Mutating a minibinder against a GCN5-related N-acetyltransferase

The target is a GCN5-related N-acetyltransferase from Bacillota, possibly a single domain of the protein. The site spans a strand near its N-terminus, neighbouring helices and the adjoining loops.

Target sequence: MQSEFTMTIGQYQISTEFERLQPDVVWRFLTEHSTWARGIPYETFYRTIQNSLNFGAYDDRGRQVGFARVVTDYGQFAYICDVFVLQQHRGRGLGKALMAAIMSHPALAQLRRYALDTADAQGLYARYGFRNLSDPSVHMEILSRSTDVWPRS

Starting binder, 68 residues: PPDIEDLEAKILIAKVLIQLIEQMKKKSEKGKGGDDSEIEKLKQKLKKILKEIEELLYEIIKEEKKKQ

Predicted structure:
């Protein structure tokens, strides 16, 4: 079910090829700079990309400058997470490019539900049809603290 | 109300779809037939997004005329 594509958008390439990922770049951002995945161990992180459809953004020299991860069964559900662009490359439309690639990917077409969480990018995702939950009362979670599930070394 | 950035987002999706269709057509011609149904699904999605672009453009033009 995994489909590997390379797409050109402006000066950047977006690719779902696993072998093009630069895991140290992605992991370092998530564990050191993200607010949602701070402290994630490398081995836990690596397991997440092994089990997801990954979108890498690459500059004209092939360096990874952005990322998005889609957790999906390719049939009914997709959860979009870990979306980021490295600071030096922000403000150049890469977030929009990653979303365009996700929304265009044939393996992600015609799913029943596309979901994500965002603290401050509601404006970006609303342009692709994401809306706040219409009835939050039917949504439940168990949310563990990261200190309870990610050991400090 | 819709704005230019909403239009730009849909145009970018259309551009990606066109690239994907061309890539799949090249693969079909060179190495194997048989992805025609996937190509057709992408074409239908492209058709849909182009219609949304047209509708969005008309709404933006209408809103700009109201401001004049």

Every structure and binding outcome here is a prediction drawn from a modelled interface, and none is measured.

Initially, the binder's first helix lays Leu12, Ile13, Val16, Leu17 and Leu20 across a largely nonpolar surface that includes target Phe5, Met7, Ile9, Ala100, Ser104 and Tyr128. Binder Asp3, Glu5 and Asp6 form salt bridges with target Arg127, and the second helix contributes Leu42 and Lys45. Each variant is built from the best binder so far, called the baseline, and compared with it.

1. Glu8 to Tyr with Lys45 to Phe is predicted to be binding-neutral. On the first helix, Tyr8 rests against target Lys96, which Glu8 only grazes. Phe45 cannot keep the lysine's hydrogen bond to the backbone of target Met103. Binder Glu5 also switches its salt bridge from target Arg127 to Lys96. These changes may offset one another, and the baseline stays.

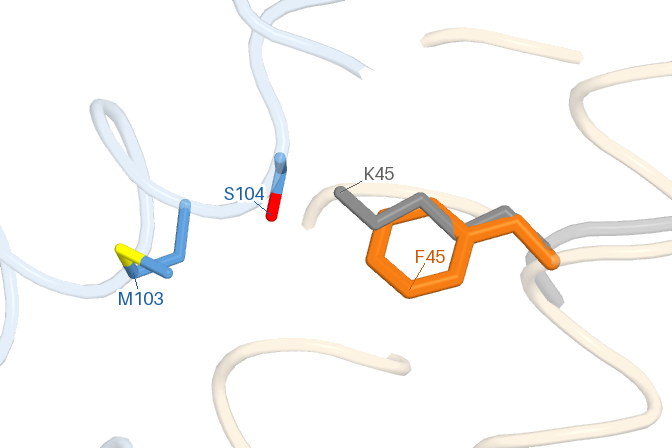
Lys45 to Phe beside target Met103 and Ser104, with the old side chain gray, the new one orange and target residues blue. Only one of the repeated predictions is pictured each time, with dashes for its possible hydrogen bonds; some don't hold up in repeat predictions, and the text doesn't count them.

2. The variant with Glu5 to Trp and Lys45 to Tyr is predicted to perform worse than the baseline. It replaces the acid that pairs with target Arg127 and the amine that bonds to target Met103, and no reliable bound arrangement emerges. Since variant 1 tolerates an aromatic ring at position 45, Trp5 is the likelier cause, though it is not tested alone.

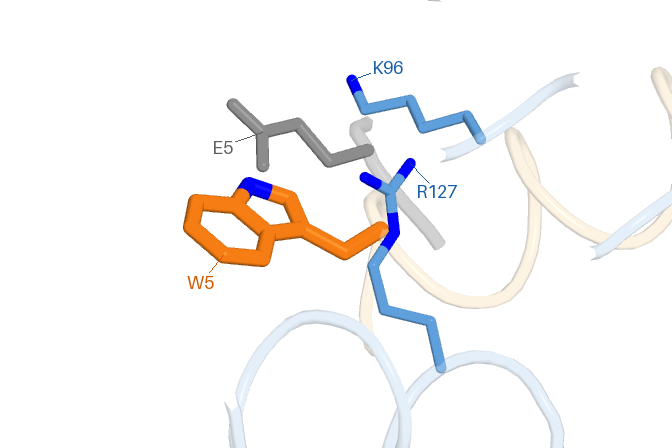
Glu5 to Trp, with target Lys96 and Arg127.

3. Once Leu20 to Ile is introduced, the predicted interaction strengthens greatly. Ile20 keeps the leucine's contacts with target Phe5, Met7 and Ser104 and adds Pro106, while binder Ile13 gains a backbone hydrogen bond with target Ser104. Isoleucine is the same size as leucine but branches nearer the backbone, which suggests a better match in shape. This variant becomes the baseline.

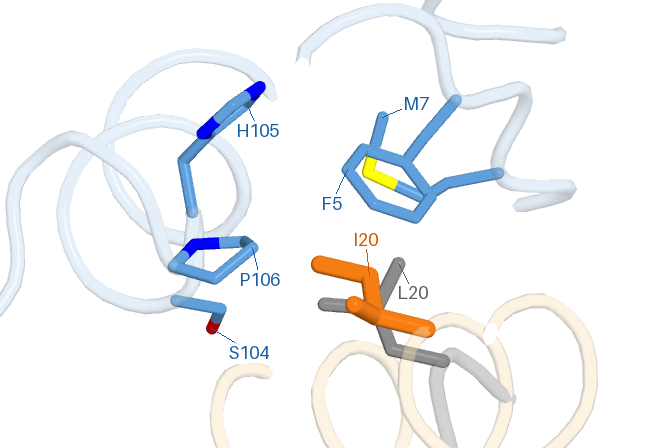
Leu20 to Ile among target Phe5, Met7, Ser104 and Pro106.

4. Relative to the baseline, Glu5 to Lys with Ile20 to Leu makes the modelled interaction far weaker. The binder cannot be placed with confidence. Leu20 undoes the previous gain, and Lys5 replaces a salt bridge to target Arg127 with a like charge that probably repels it.

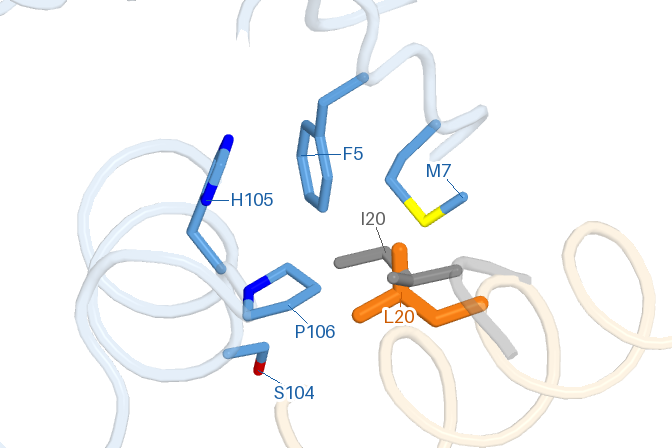
Ile20 to Leu among target Phe5, Met7, Ser104 and Pro106.

5. Ile13 to Leu with Ile20 to Asn is a large predicted loss for binding. There is no dependable model of the new contacts. A polar amide plausibly suits target Phe5 and Met7 poorly, but Leu13 may also disturb the fit against target Ala100 and Tyr128.

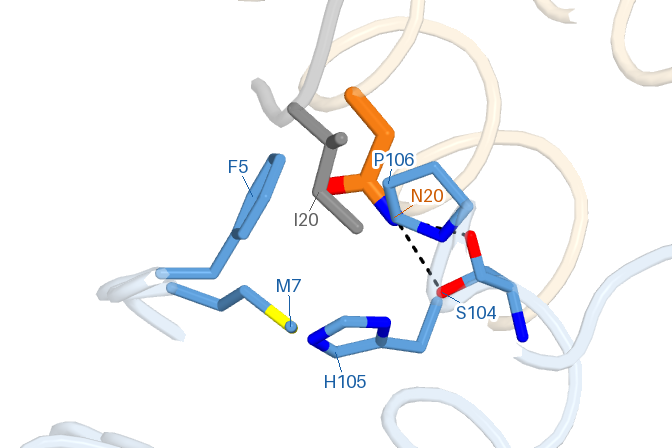
Ile20 to Asn, with target Phe5, Met7, Ser104 and Pro106.

6. The Asp35 to Asn variant is computed to perform on par with the baseline. In the binder's connecting loop, Asp35 only brushes target Gln2 and Asn35 has no lasting contact, so this charge appears to matter little. The mutation is not kept.

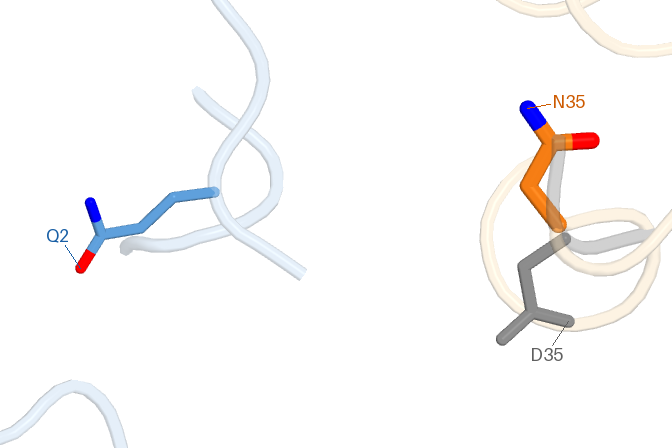
Asp35 to Asn near target Gln2.

7. With Gly33 to Thr introduced, the predicted interaction is essentially unaltered. Neither residue holds a contact with the target from this loop position. Binder Glu38 gains a contact with target Met1, without evident benefit, and Gly33 stays.

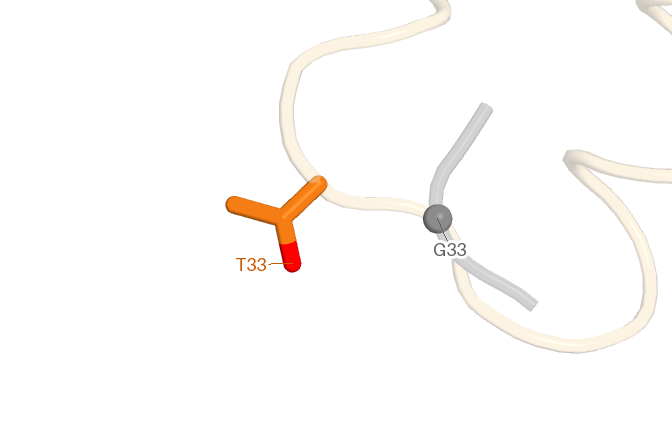
Gly33 to Thr, with the old binder laid onto the new pose and no target residue close enough to draw.

8. Glu8 to Ser with Lys41 to Ile makes the modelled interaction neither stronger nor weaker. Position 8 still only skims target Lys96. On the second helix, Ile41 sits against target Gln110, which Lys41 hardly reaches, and binder Glu5 again trades target Arg127 for Lys96. Both mutated positions seem peripheral, and neither mutation is kept.

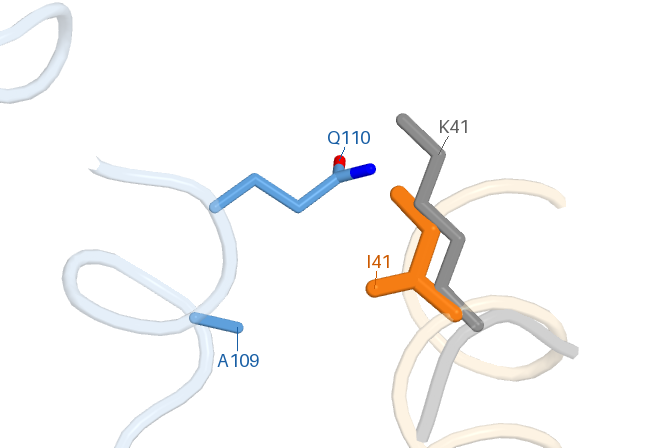
Lys41 to Ile beside target Ala109 and Gln110.

9. Leu17 to Met with Ile20 to Ala is a large loss for predicted binding. Met17 preserves the contact with target Ser104. Ala20, however, retains only target Phe5 and loses Met7, Ser104 and Pro106. The likely explanation is that a methyl group leaves this patch underfilled, although Met17 may contribute.

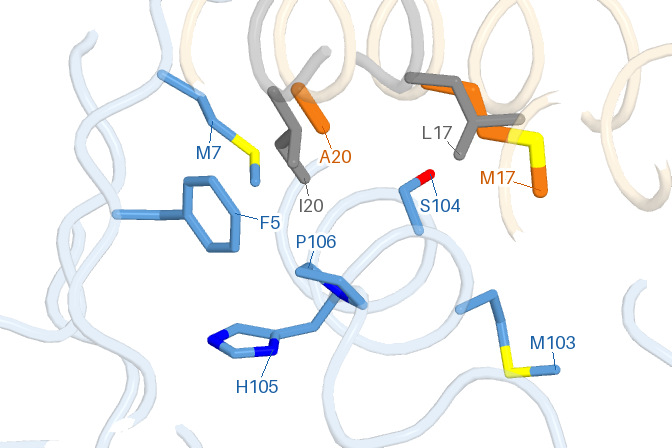
Ile20 to Ala and Leu17 to Met, with target Phe5, Met7, Met103, Ser104 and Pro106.

10. The variant with Asp6 to Lys and Ile13 to Gly is predicted to perform far worse than the baseline. No trustworthy complex emerges. One mutation reverses a charge paired with target Arg127. The other removes the side chain lying on target Ala100 and Tyr128, and glycine also tends to destabilize helices. Either or both could be responsible.

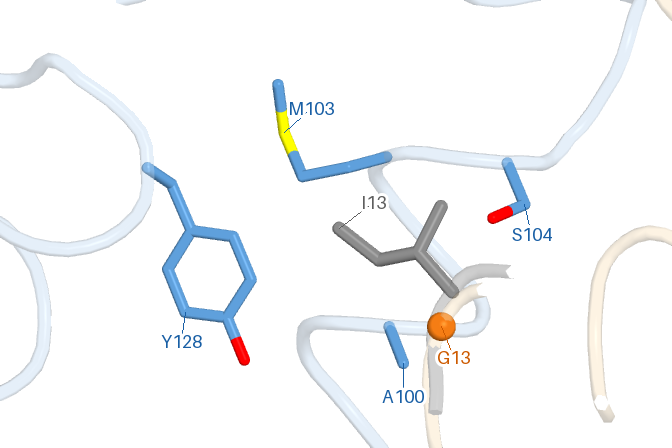
Ile13 to Gly, with target Ala100, Met103, Ser104 and Tyr128.

11. Once Ile13 to Ser and Gly33 to Asn are introduced, the predicted interaction weakens. Ser13 makes only glancing contact with target Ala100, Ser104 and Tyr128, all of which Ile13 engages, and binder Ala9 also loses target Tyr128. Position 33 still has no stable contact, so the small, polar serine is the probable cause.

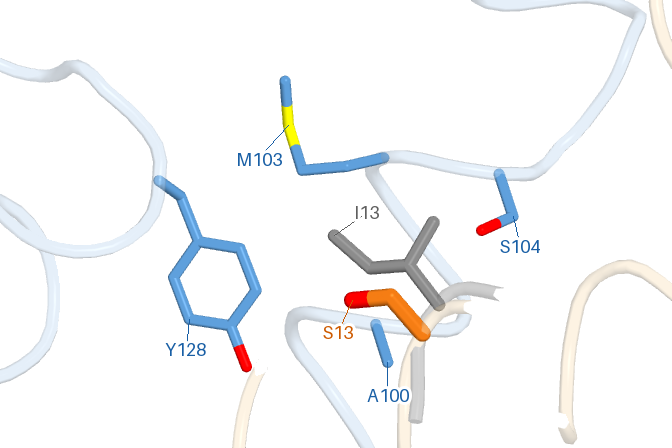
Ile13 to Ser, with target Ala100, Met103, Ser104 and Tyr128.

12. Relative to the baseline, still variant 3, Val16 to Ile with Leu42 to Ser makes the predicted interaction stronger. Ile16 keeps the valine's contacts with target Met7, Ile9 and Ser104 and adds Ala100 and Ala101. Ser42 largely gives up the leucine's contact with target Pro106. The extra carbon at position 16 plausibly fills space over the small alanines, though neither mutation is isolated. Both enter the baseline.

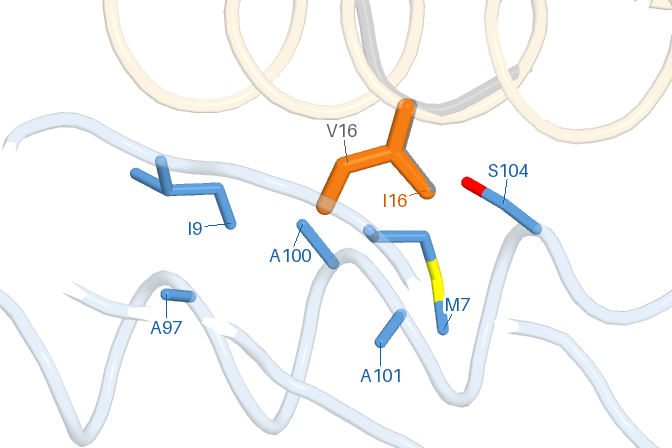
Val16 to Ile among target Met7, Ile9, Ala97, Ala100, Ala101 and Ser104.

13. Ile13 to Trp with Glu38 to Asp is a predicted gain for binding. Trp13 keeps target Ala100 and Tyr128, reaches Met103 and hydrogen-bonds to Ser104. On the second helix, Asp38 settles against target Pro106, which Glu38 only grazes. Binder Lys27 and Lys41 gain hydrogen bonds to the target's Glu4 backbone and Gln110, respectively, while losses include binder Asp3's salt bridge. A broad ring with a hydrogen-bond donor may suit this partly polar patch, but the gain belongs to the pair, and both are carried forward.

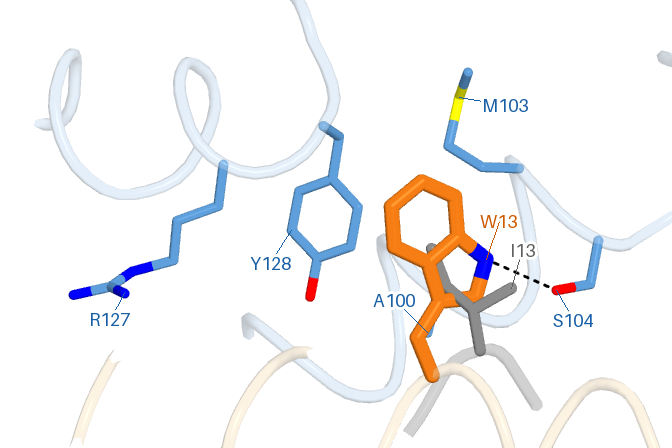
Ile13 to Trp among target Ala100, Met103, Ser104, Arg127 and Tyr128.

14. The variant with Met24 to Leu and Lys41 to Ile is expected to perform on par with the baseline. On the first helix, Leu24 covers target Phe5 and Pro106 as methionine does, apparently an even nonpolar exchange. Ile41 stays against target Gln110 but loses the hydrogen bond. Neither is kept.

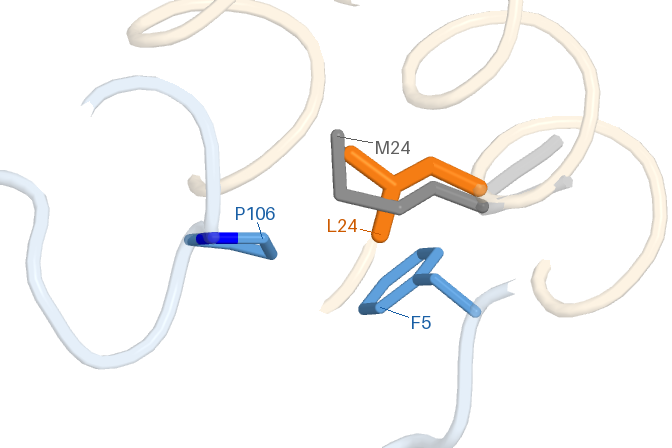
Met24 to Leu beside target Phe5 and Pro106.

15. With Pro2 to Val and Lys30 to Ala introduced, the modelled interaction remains about the same. Neither position, one in the binder's opening loop and one late in its first helix, steadily meets the target before or after. Binder Asp3 regains its salt bridge to target Arg127 and binder Lys41 loses its hydrogen bond. The baseline stays.

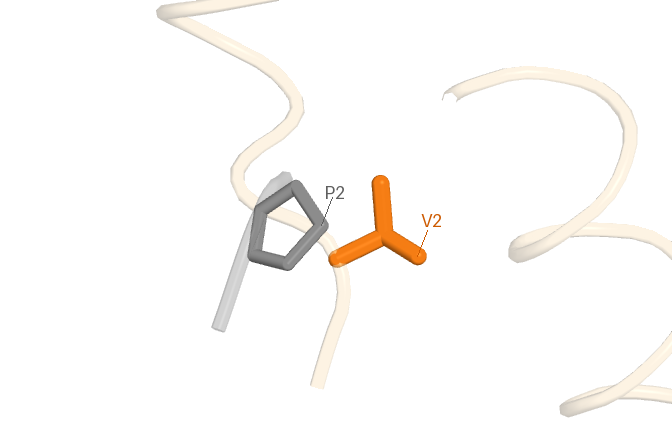
Pro2 to Val, with no target residue close enough to draw.

16. Lys41 to Ile alone makes the predicted interaction neither stronger nor weaker. Contact with target Gln110 survives without the hydrogen bond, suggesting that the bond adds little or that nonpolar contact compensates. Lys41 is retained.

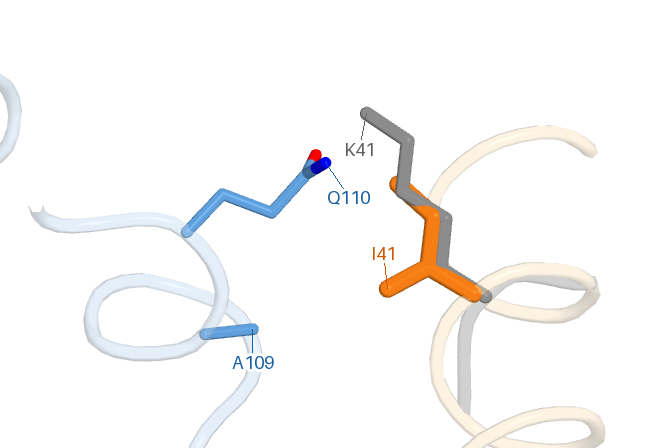
Lys41 to Ile, with target Ala109 and Gln110.

The best design is variant 13, carrying Ile13 to Trp, Val16 to Ile, Leu20 to Ile, Glu38 to Asp and Leu42 to Ser. Its interface is modelled with confidence, and its predicted binding is far better than that of the starting binder.

Final sequence: PPDIEDLEAKILWAKILIQIIEQMKKKSEKGKGGDDSDIEKSKQKLKKILKEIEELLYEIIKEEKKKQ

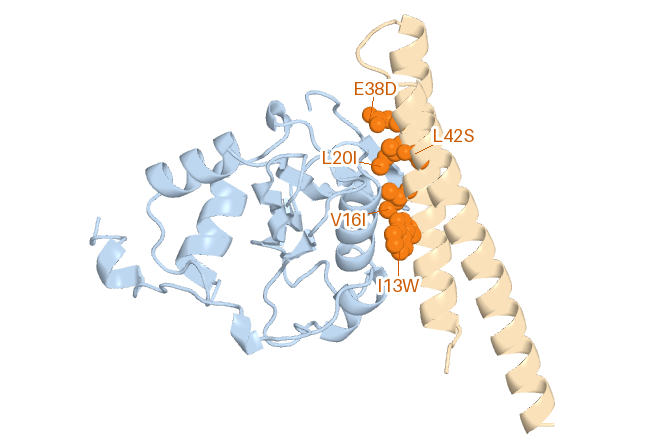
The final complex, with the target pale blue, the binder pale orange and side chains that differ from the start as orange spheres.

Against this target, the predictions favor a closely fitted nonpolar helix face built on binder positions 13, 16 and 20. The clearest preference is for isoleucine over leucine at 20, against target Phe5, Met7 and Ser104. Isoleucine at 16, over the target's alanines, and tryptophan at 13, by target Met103, Ser104 and Tyr128, are also favored, though each arrives with a second mutation. Binder Leu12, Leu17 and Met24 complete this face.

Around it, the favored design keeps acids at 5 and 6 facing target Arg127, while binder Gln19 and Gln23 hydrogen-bond to the backbone of the target's strand. Binder positions 2, 8, 30, 33, 35 and 41 tolerate substitutions without predicted benefit. Judging from paired mutations, the predictions argue against small or polar residues at 20, glycine or serine at 13, a bulky aromatic at 5, and positive charge facing target Arg127.